# Reading a Binder's Edits Against a DUF7673 Domain

The target is a DUF7673 domain-containing protein from bacteria. The binder covers a mixed patch of it: a loop with an acidic residue, a helix edge rich in arginine and tyrosine, and a long loop that runs into a strand lined with tyrosines and acids. Greasy, charged and hydrogen-bonding spots sit side by side.

The binder is a 94-residue minibinder built from three helices. No laboratory binding data stand behind this account; the structures and the outcomes are all computed predictions.

Target sequence: MGTQMKQLNQPVTAVQYFNSVAALVKVAQLDTSGSRAAAQVLLSAYNGSEWQLNVTDLCHLDQLNMFHAMTVIQGRASLMREPQEGIENGDDIFMDLWKRWERYNINNRHLRTCRECYGTGEVYANHDDENDYTTKTCPYCGGKGYC

Starting binder sequence: PSEEELEEIVREGIEEAIEVVENYIERGGEEPKEEILEQLADIRRRLSSKMKQAPELAEKVKKRPYRADMAMIEALKNELYDEELVEKLKKALQ

Modelled complex:
Amino acid sequence: MGTQMKQLNQPVTAVQYFNSVAALVKVAQLDTSGSRAAAQVLLSAYNGSEWQLNVTDLCHLDQLNMFHAMTVIQGRASLMREPQEGIENGDDIFMDLWKRWERYNINNRHLRTCRECYGTGEVYANHDDENDYTTKTCPYCGGKGYC
Amino acid sequence: PSEEELEEIVREGIEEAIEVVENYIERGGEEPKEEILEQLADIRRRLSSKMKQAPELAEKVKKRPYRADMAMIEALKNELYDEELVEKLKKALQ
Repeated sequence: MGTQMKQLNQPVTAVQYFNSVAALVKVAQLDTSGSRAAAQVLLSAYNGSEWQLNVTDLCHLDQLNMFHAMTVIQGRASLMREPQEGIENGDDIFMDLWKRWERYNINNRHLRTCRECYGTGEVYANHDDENDYTTKTCPYCGGKGYC
Repeated sequence: PSEEELEEIVREGIEEAIEVVENYIERGGEEPKEEILEQLADIRRRLSSKMKQAPELAEKVKKRPYRADMAMIEALKNELYDEELVEKLKKALQ
């Protein structure tokens, strides 16, 4: 306490933190390769025991969204505020993100991709008619796409 | 999304799948086959999700994703990611 520390970086402000949270929420609600990475950042900031960001997932982010990811990571650590606090309907939004990305929850990410539907949760209903694209829920995974 | 946007999403997804397989072949099959399976499954999941968001538009464009799906499902079952798969995926783009 008696030693003045040199200031090397300014901590992330609450405004910067929640602005970057909001930006990543928009990305995580899409279906791009970067959407998974954004969701992992957000959900890891939301609940670190159930969600643990794999750093290599950050490779899927463009430069702007990498900035937002780093801002959320730093802000969560320095401010100690949950990310949904600054987002309108944040509790509901984060519950929806949790459900959407549940495949990558720490309890599920070790499970194998379903070997009957190969990830979609659906199988073609009629293999004898190449003009019939009808699908049905995969009976092996129950629509999850993983087991 | 418009029909034109959905068509482009489908084309981009198939092109991404081609790139996954081509990179695997170029590197001499160095990656574990499970890694290729997960990459292809992720592409399939994303395309399926987009098709479900606009089911009426999806009916108009289903032939291309169906042909690509048949090729990928066969390859995934046999764990065989080779030039024949690339050719089938490229035909699905035509």

In the starting model, binder helices 2 and 3 do the work. On helix 2, E34 and E38 pair with the target's R115 and R103, R44 and R45 hydrogen-bond to the backbone of its 117–119 loop, and K52 pairs with its E122. On helix 3, Y66, D69, M70, I73 and L76 line up along the target's Y118, Y124 and Y133. Each step below edits the baseline, the best design so far.

## Step 1: L37F

L37F, on helix 2, is predicted to be neutral. L37 rests against the target's T113, R115 and Y118, and F37 touches the same three. Both side chains are hydrophobic, which probably explains why the larger ring changes so little. The baseline keeps L37.

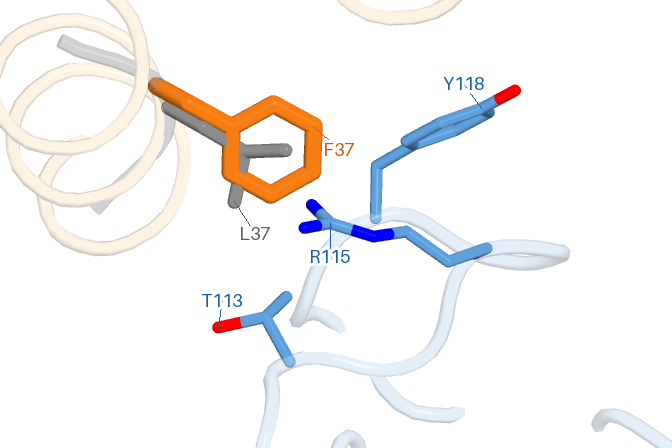
L37F beside the target's T113, R115 and Y118, with the old side chain in gray, the new one in orange and the target in blue. Only one of the repeated predictions is pictured each time, with dashes for its possible hydrogen bonds; the description keeps to bonds found in a majority of the models.

## Step 2: N23S

N23S, on helix 1, leaves the modelled interaction about as strong as before. Neither N23 nor S23 has a lasting contact with the target, so a swap between two polar side chains here would be expected to matter little. N23 stays.

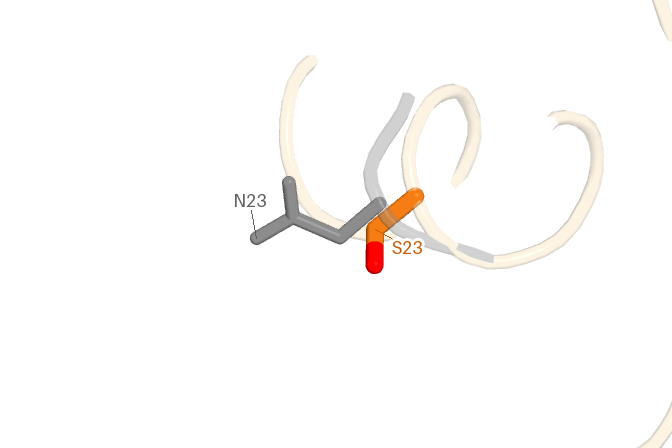
N23S on helix 1, with no target residue close enough to be drawn.

## Step 3: R45N

With R45N, on helix 2, the modelled interaction gets weaker. R45 hydrogen-bonds to the target's Y104 and to the backbone of G119, although it also sits near R103, a like charge. N45 keeps only a contact with G119. Asparagine is shorter, so it probably cannot replace the lost hydrogen bonds, and losing the repulsion does not make up for them. R45 stays.

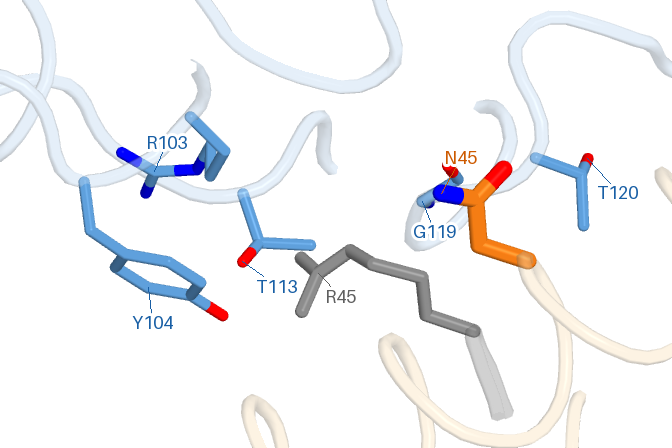
R45N near the target's R103, Y104, T113, G119 and T120.

## Step 4: L76K

L76K, on helix 3, is predicted to be strongly deleterious. L76 lies against the target's Y118. With K76, the model no longer places the binder reliably, so there are no new contacts to read. A likely reason is that a charged lysine is a poor substitute for a greasy side chain against that aromatic ring. L76 stays.

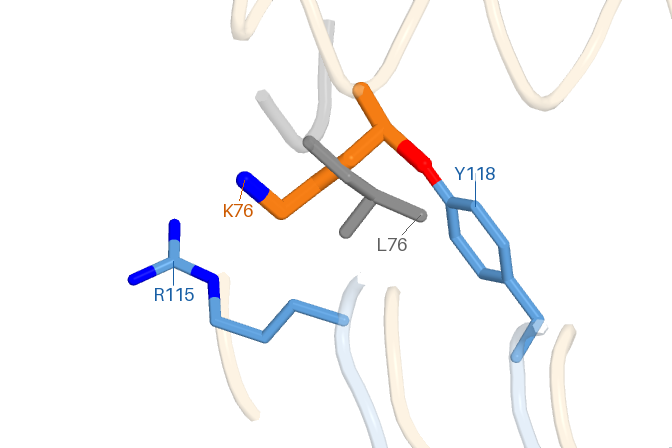
L76K near the target's R115 and Y118.

## Step 5: S49A

S49A, on helix 2, is predicted to be neutral. Neither S49 nor A49 makes a lasting contact with the target. Both are small, and the serine's hydroxyl has no partner there to lose. S49 stays.

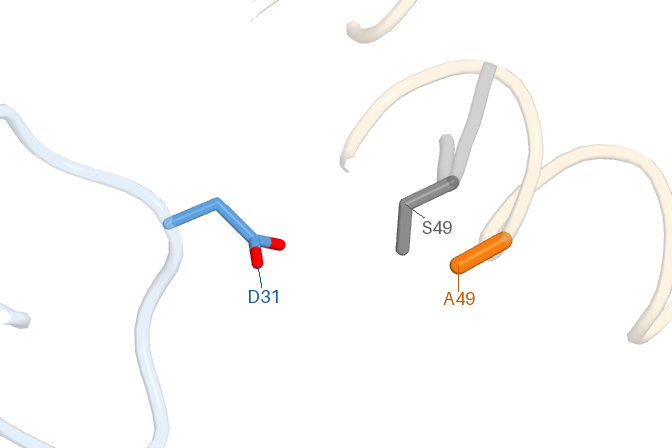
S49A, with the target's D31 the nearest residue drawn.

## Step 6: K52Y

K52Y, toward the end of helix 2, makes no clear difference to the predicted binding. K52 forms a salt bridge with the target's E122; Y52 gives that up but still touches the same residue. The remaining contact may compensate for the lost charge pairing. The baseline keeps K52.

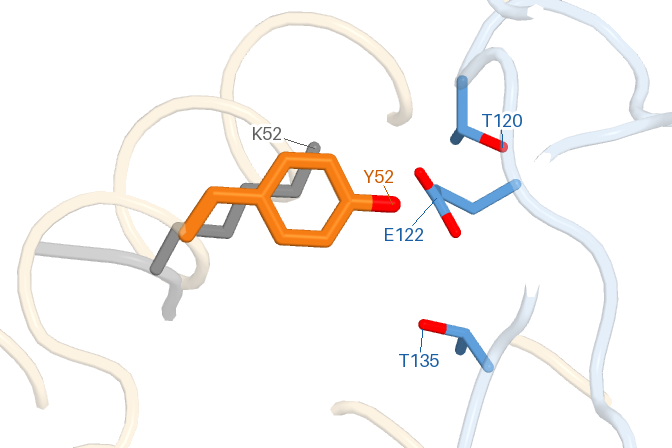
K52Y near the target's T120, E122 and T135.

## Step 7: M70I

M70I, in the middle of helix 3, is another edit predicted to be neutral. M70 touches the target's Y124, whereas I70 reaches Y133 instead, and neighbouring K62 and Y66 each lose a contact. One hydrophobic side chain replaces another, and one tyrosine contact replaces another, which may be why the balance holds. M70 stays.

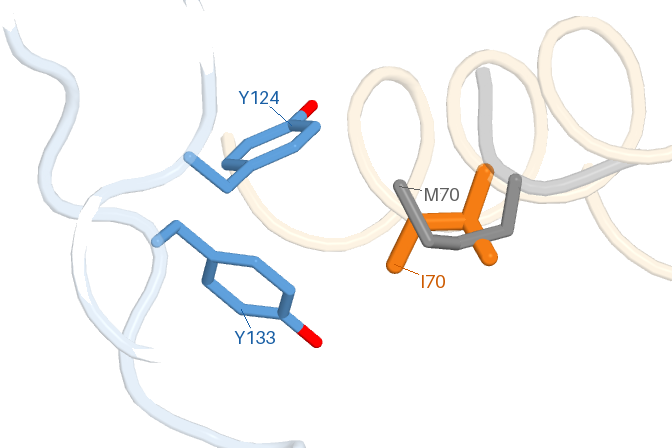
M70I between the target's Y124 and Y133.

## Step 8: S49R + I73K

S49R on helix 2 and I73K on helix 3, made together, are predicted to be beneficial. S49 had no lasting contact; R49 forms a salt bridge with the target's D31 and lies along R100, despite the like charge. I73 touched Y118 and Y124, and K73 keeps only Y118. The new charge pairing with D31 is a plausible source of the gain, but the pair was tested as one, so neither edit can claim it. Both carry forward into the new baseline.

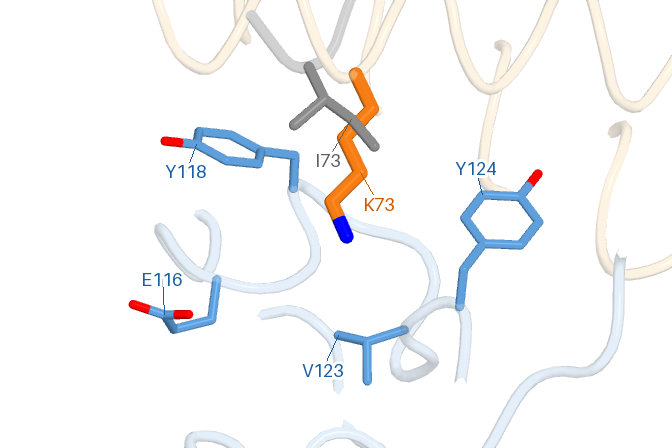
I73K near the target's E116, Y118, V123 and Y124.

## Step 9: R44F

R44F, on helix 2, is predicted to be strongly deleterious. R44 hydrogen-bonds to the backbone of the target's C117 and Y118 and touches T120. F44 touches only Y118, and the whole binder shifts in the model. Phenylalanine has no polar group in its side chain, so it cannot make those hydrogen bonds, and new contacts elsewhere do not make up the difference. R44 stays.

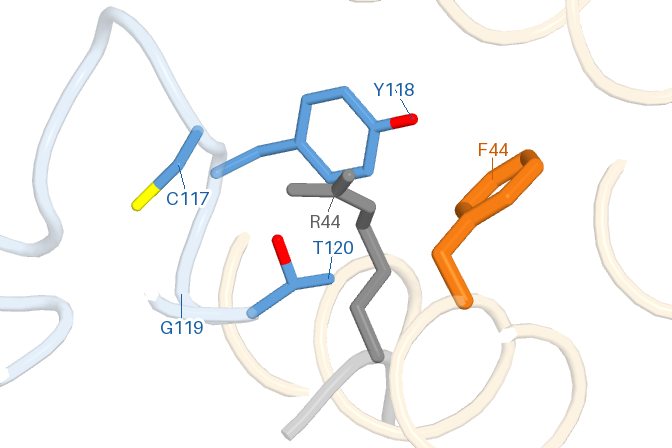
R44F near the target's C117, Y118, G119 and T120.

## Step 10: P32S

P32S, in the loop between helices 1 and 2, is predicted to be neutral. Neither residue makes a lasting contact with the target, so the interface has little to register. P32 stays.

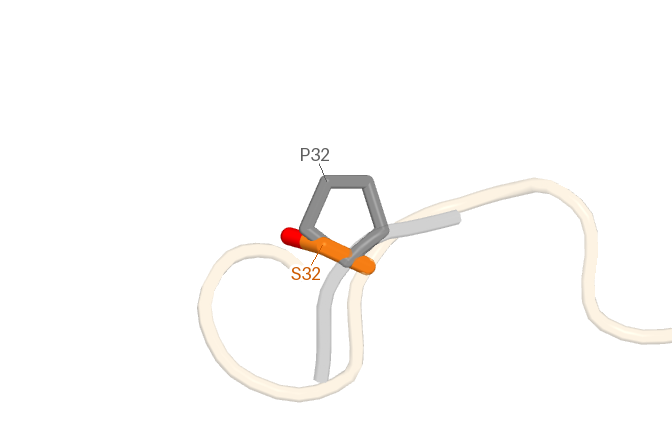
P32S in the binder's loop, with no target residue close enough to be drawn.

## Step 11: R49Q

R49Q revisits a position changed in step 8, and the modelled interaction gets weaker. R49 pairs with the target's D31 and lies along R100; Q49 has no lasting contact, and neighbouring K50 loses its packing against D31. Glutamine is neutral, so it cannot form the salt bridge. This supports R49 as a real contributor to the baseline, where it stays.

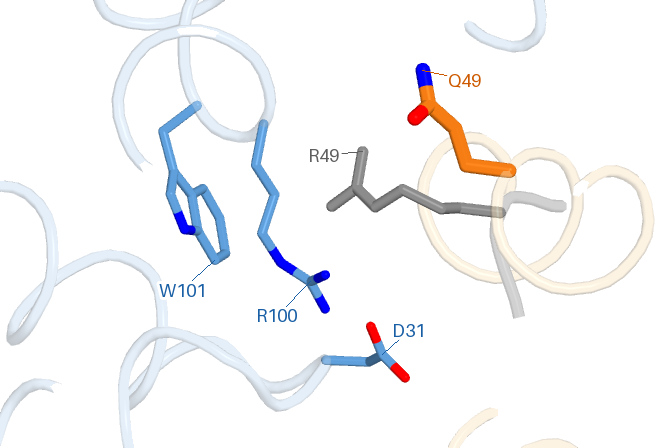
R49Q near the target's D31, R100 and W101.

## Step 12: A41I + M70W

A41I on helix 2 and M70W on helix 3, tried together, are predicted to be deleterious. A41 only grazes the target, while I41 settles against T113. M70 touches Y124 and Y133, and W70 adds H127 and E130. Yet the salt bridges from the binder's E34 and E38 to the target's R115 and R103 disappear. The added bulk may cost more in lost charge pairing than it earns in contact, though the test cannot say which edit is responsible. A41 and M70 stay.

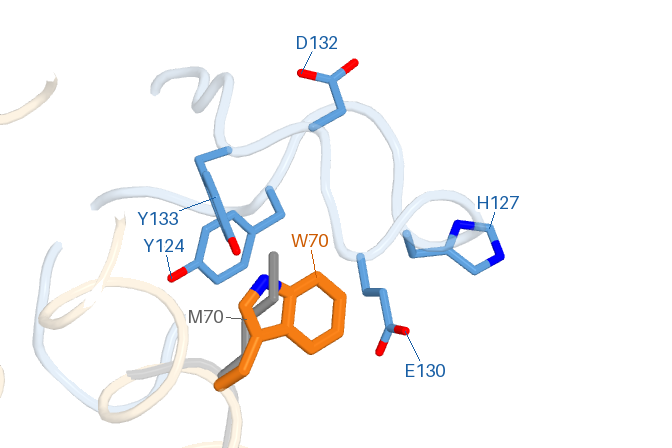
M70W near the target's Y124, H127, E130, D132 and Y133.

## Step 13: L37I

L37I returns to the position from step 1, and the prediction again shows no real change. L37 touches the target's T113, R115 and Y118; I37 keeps only T113, while the binder's E34 gains a hydrogen bond to the backbone of T113. Isoleucine is as greasy as leucine, and that new bond may offset the lost contacts. L37 stays.

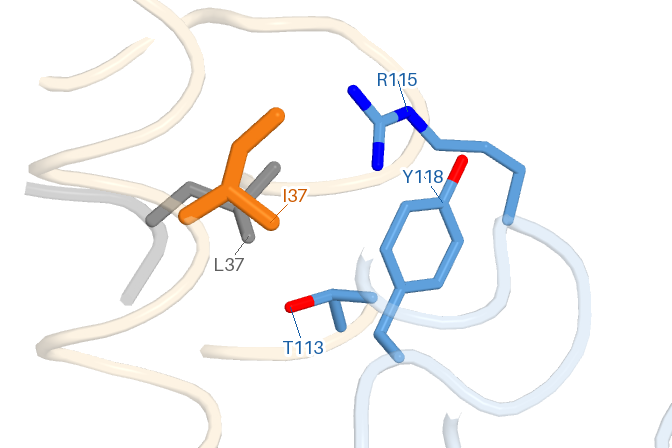
L37I near the target's T113, R115 and Y118.

## Step 14: P65K

P65K, near the start of helix 3, is predicted to be beneficial. P65 has no lasting contact with the target, and K65 only brushes Y124. Nearby, D69 gains packing against Y124, while M70 and K77 each lose a contact. These small trades do not really explain the improvement. K65 joins R49 and K73 in the baseline.

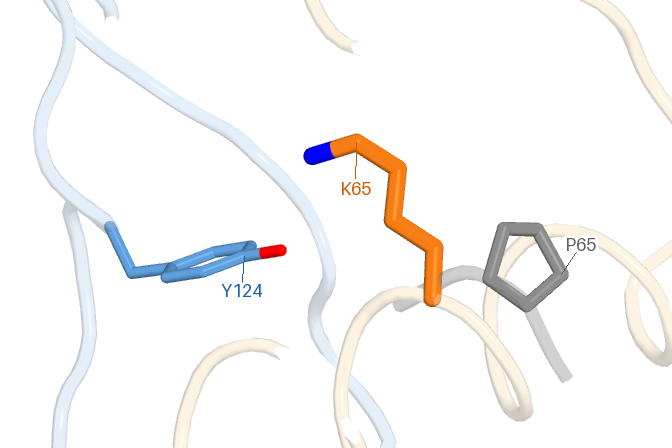
P65K near the target's Y124.

## Step 15: K50A

K50A, on helix 2, makes the modelled interaction stronger. K50 forms a salt bridge with the target's D31; A50 merely touches it. Since R49 also pairs with D31, the second positive charge may have been dispensable. Around the edit, D42 packs against Y104, R49 reaches W101, and S48 hydrogen-bonds to E122. A50 is carried forward.

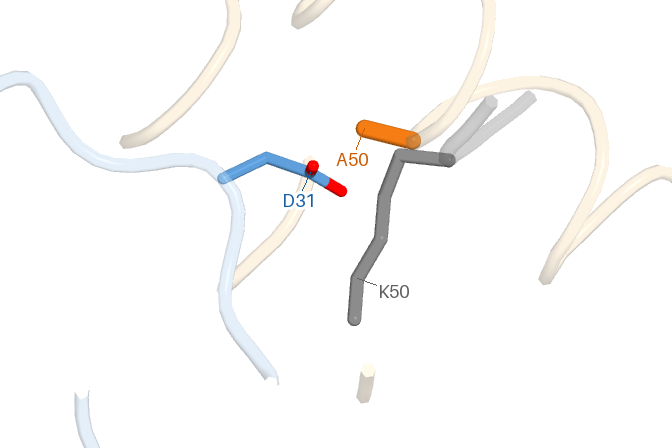
K50A beside the target's D31.

## The best design

The best design combines S49R, I73K, P65K and K50A, and is predicted to bind far better than the start.

Best binder sequence: PSEEELEEIVREGIEEAIEVVENYIERGGEEPKEEILEQLADIRRRLSRAMKQAPELAEKVKKRKYRADMAMKEALKNELYDEELVEKLKKALQ

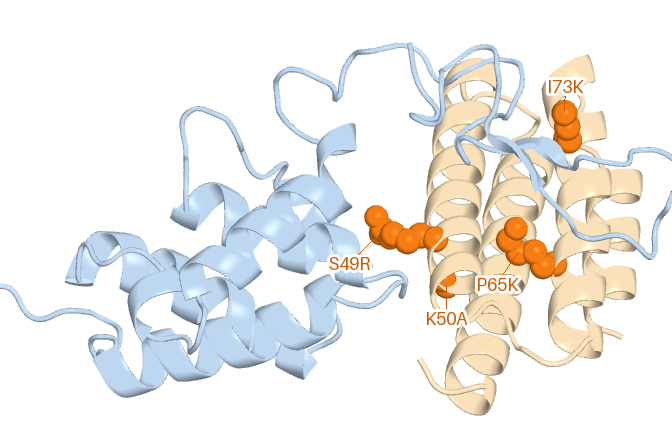
The whole complex, with the target in pale blue, the binder in pale orange and the side chains that differ from the start as orange spheres.

## What this target wants from a binder

The predictions favor arginines on helix 2. R44 and R45 reach the backbone of the target's 117–119 loop, and neither phenylalanine at 44 nor asparagine at 45 replaces them. At 49, arginine pairs with D31 and outperforms glutamine. With R49 in place, alanine is preferred to lysine at 50.

Acidic binder residues suit the target's own arginines: in the best model, E38 pairs with R103 and D42 with R36. Neither was edited directly, so their importance is inferred from contacts alone.

Facing Y118, position 76 calls for a greasy side chain, not lysine. Position 37 accepts leucine, phenylalanine or isoleucine. Lysine at 73 is compatible with a strong prediction, but its own effect was never separated from that of S49R. Lysine at 65 is favored over proline, for reasons the contacts leave open.

The main things to avoid are removing the arginines that hold the loop and putting charge at 76. Extra bulk at 41 and 70 together also looks risky, though which of the two does the harm is unresolved.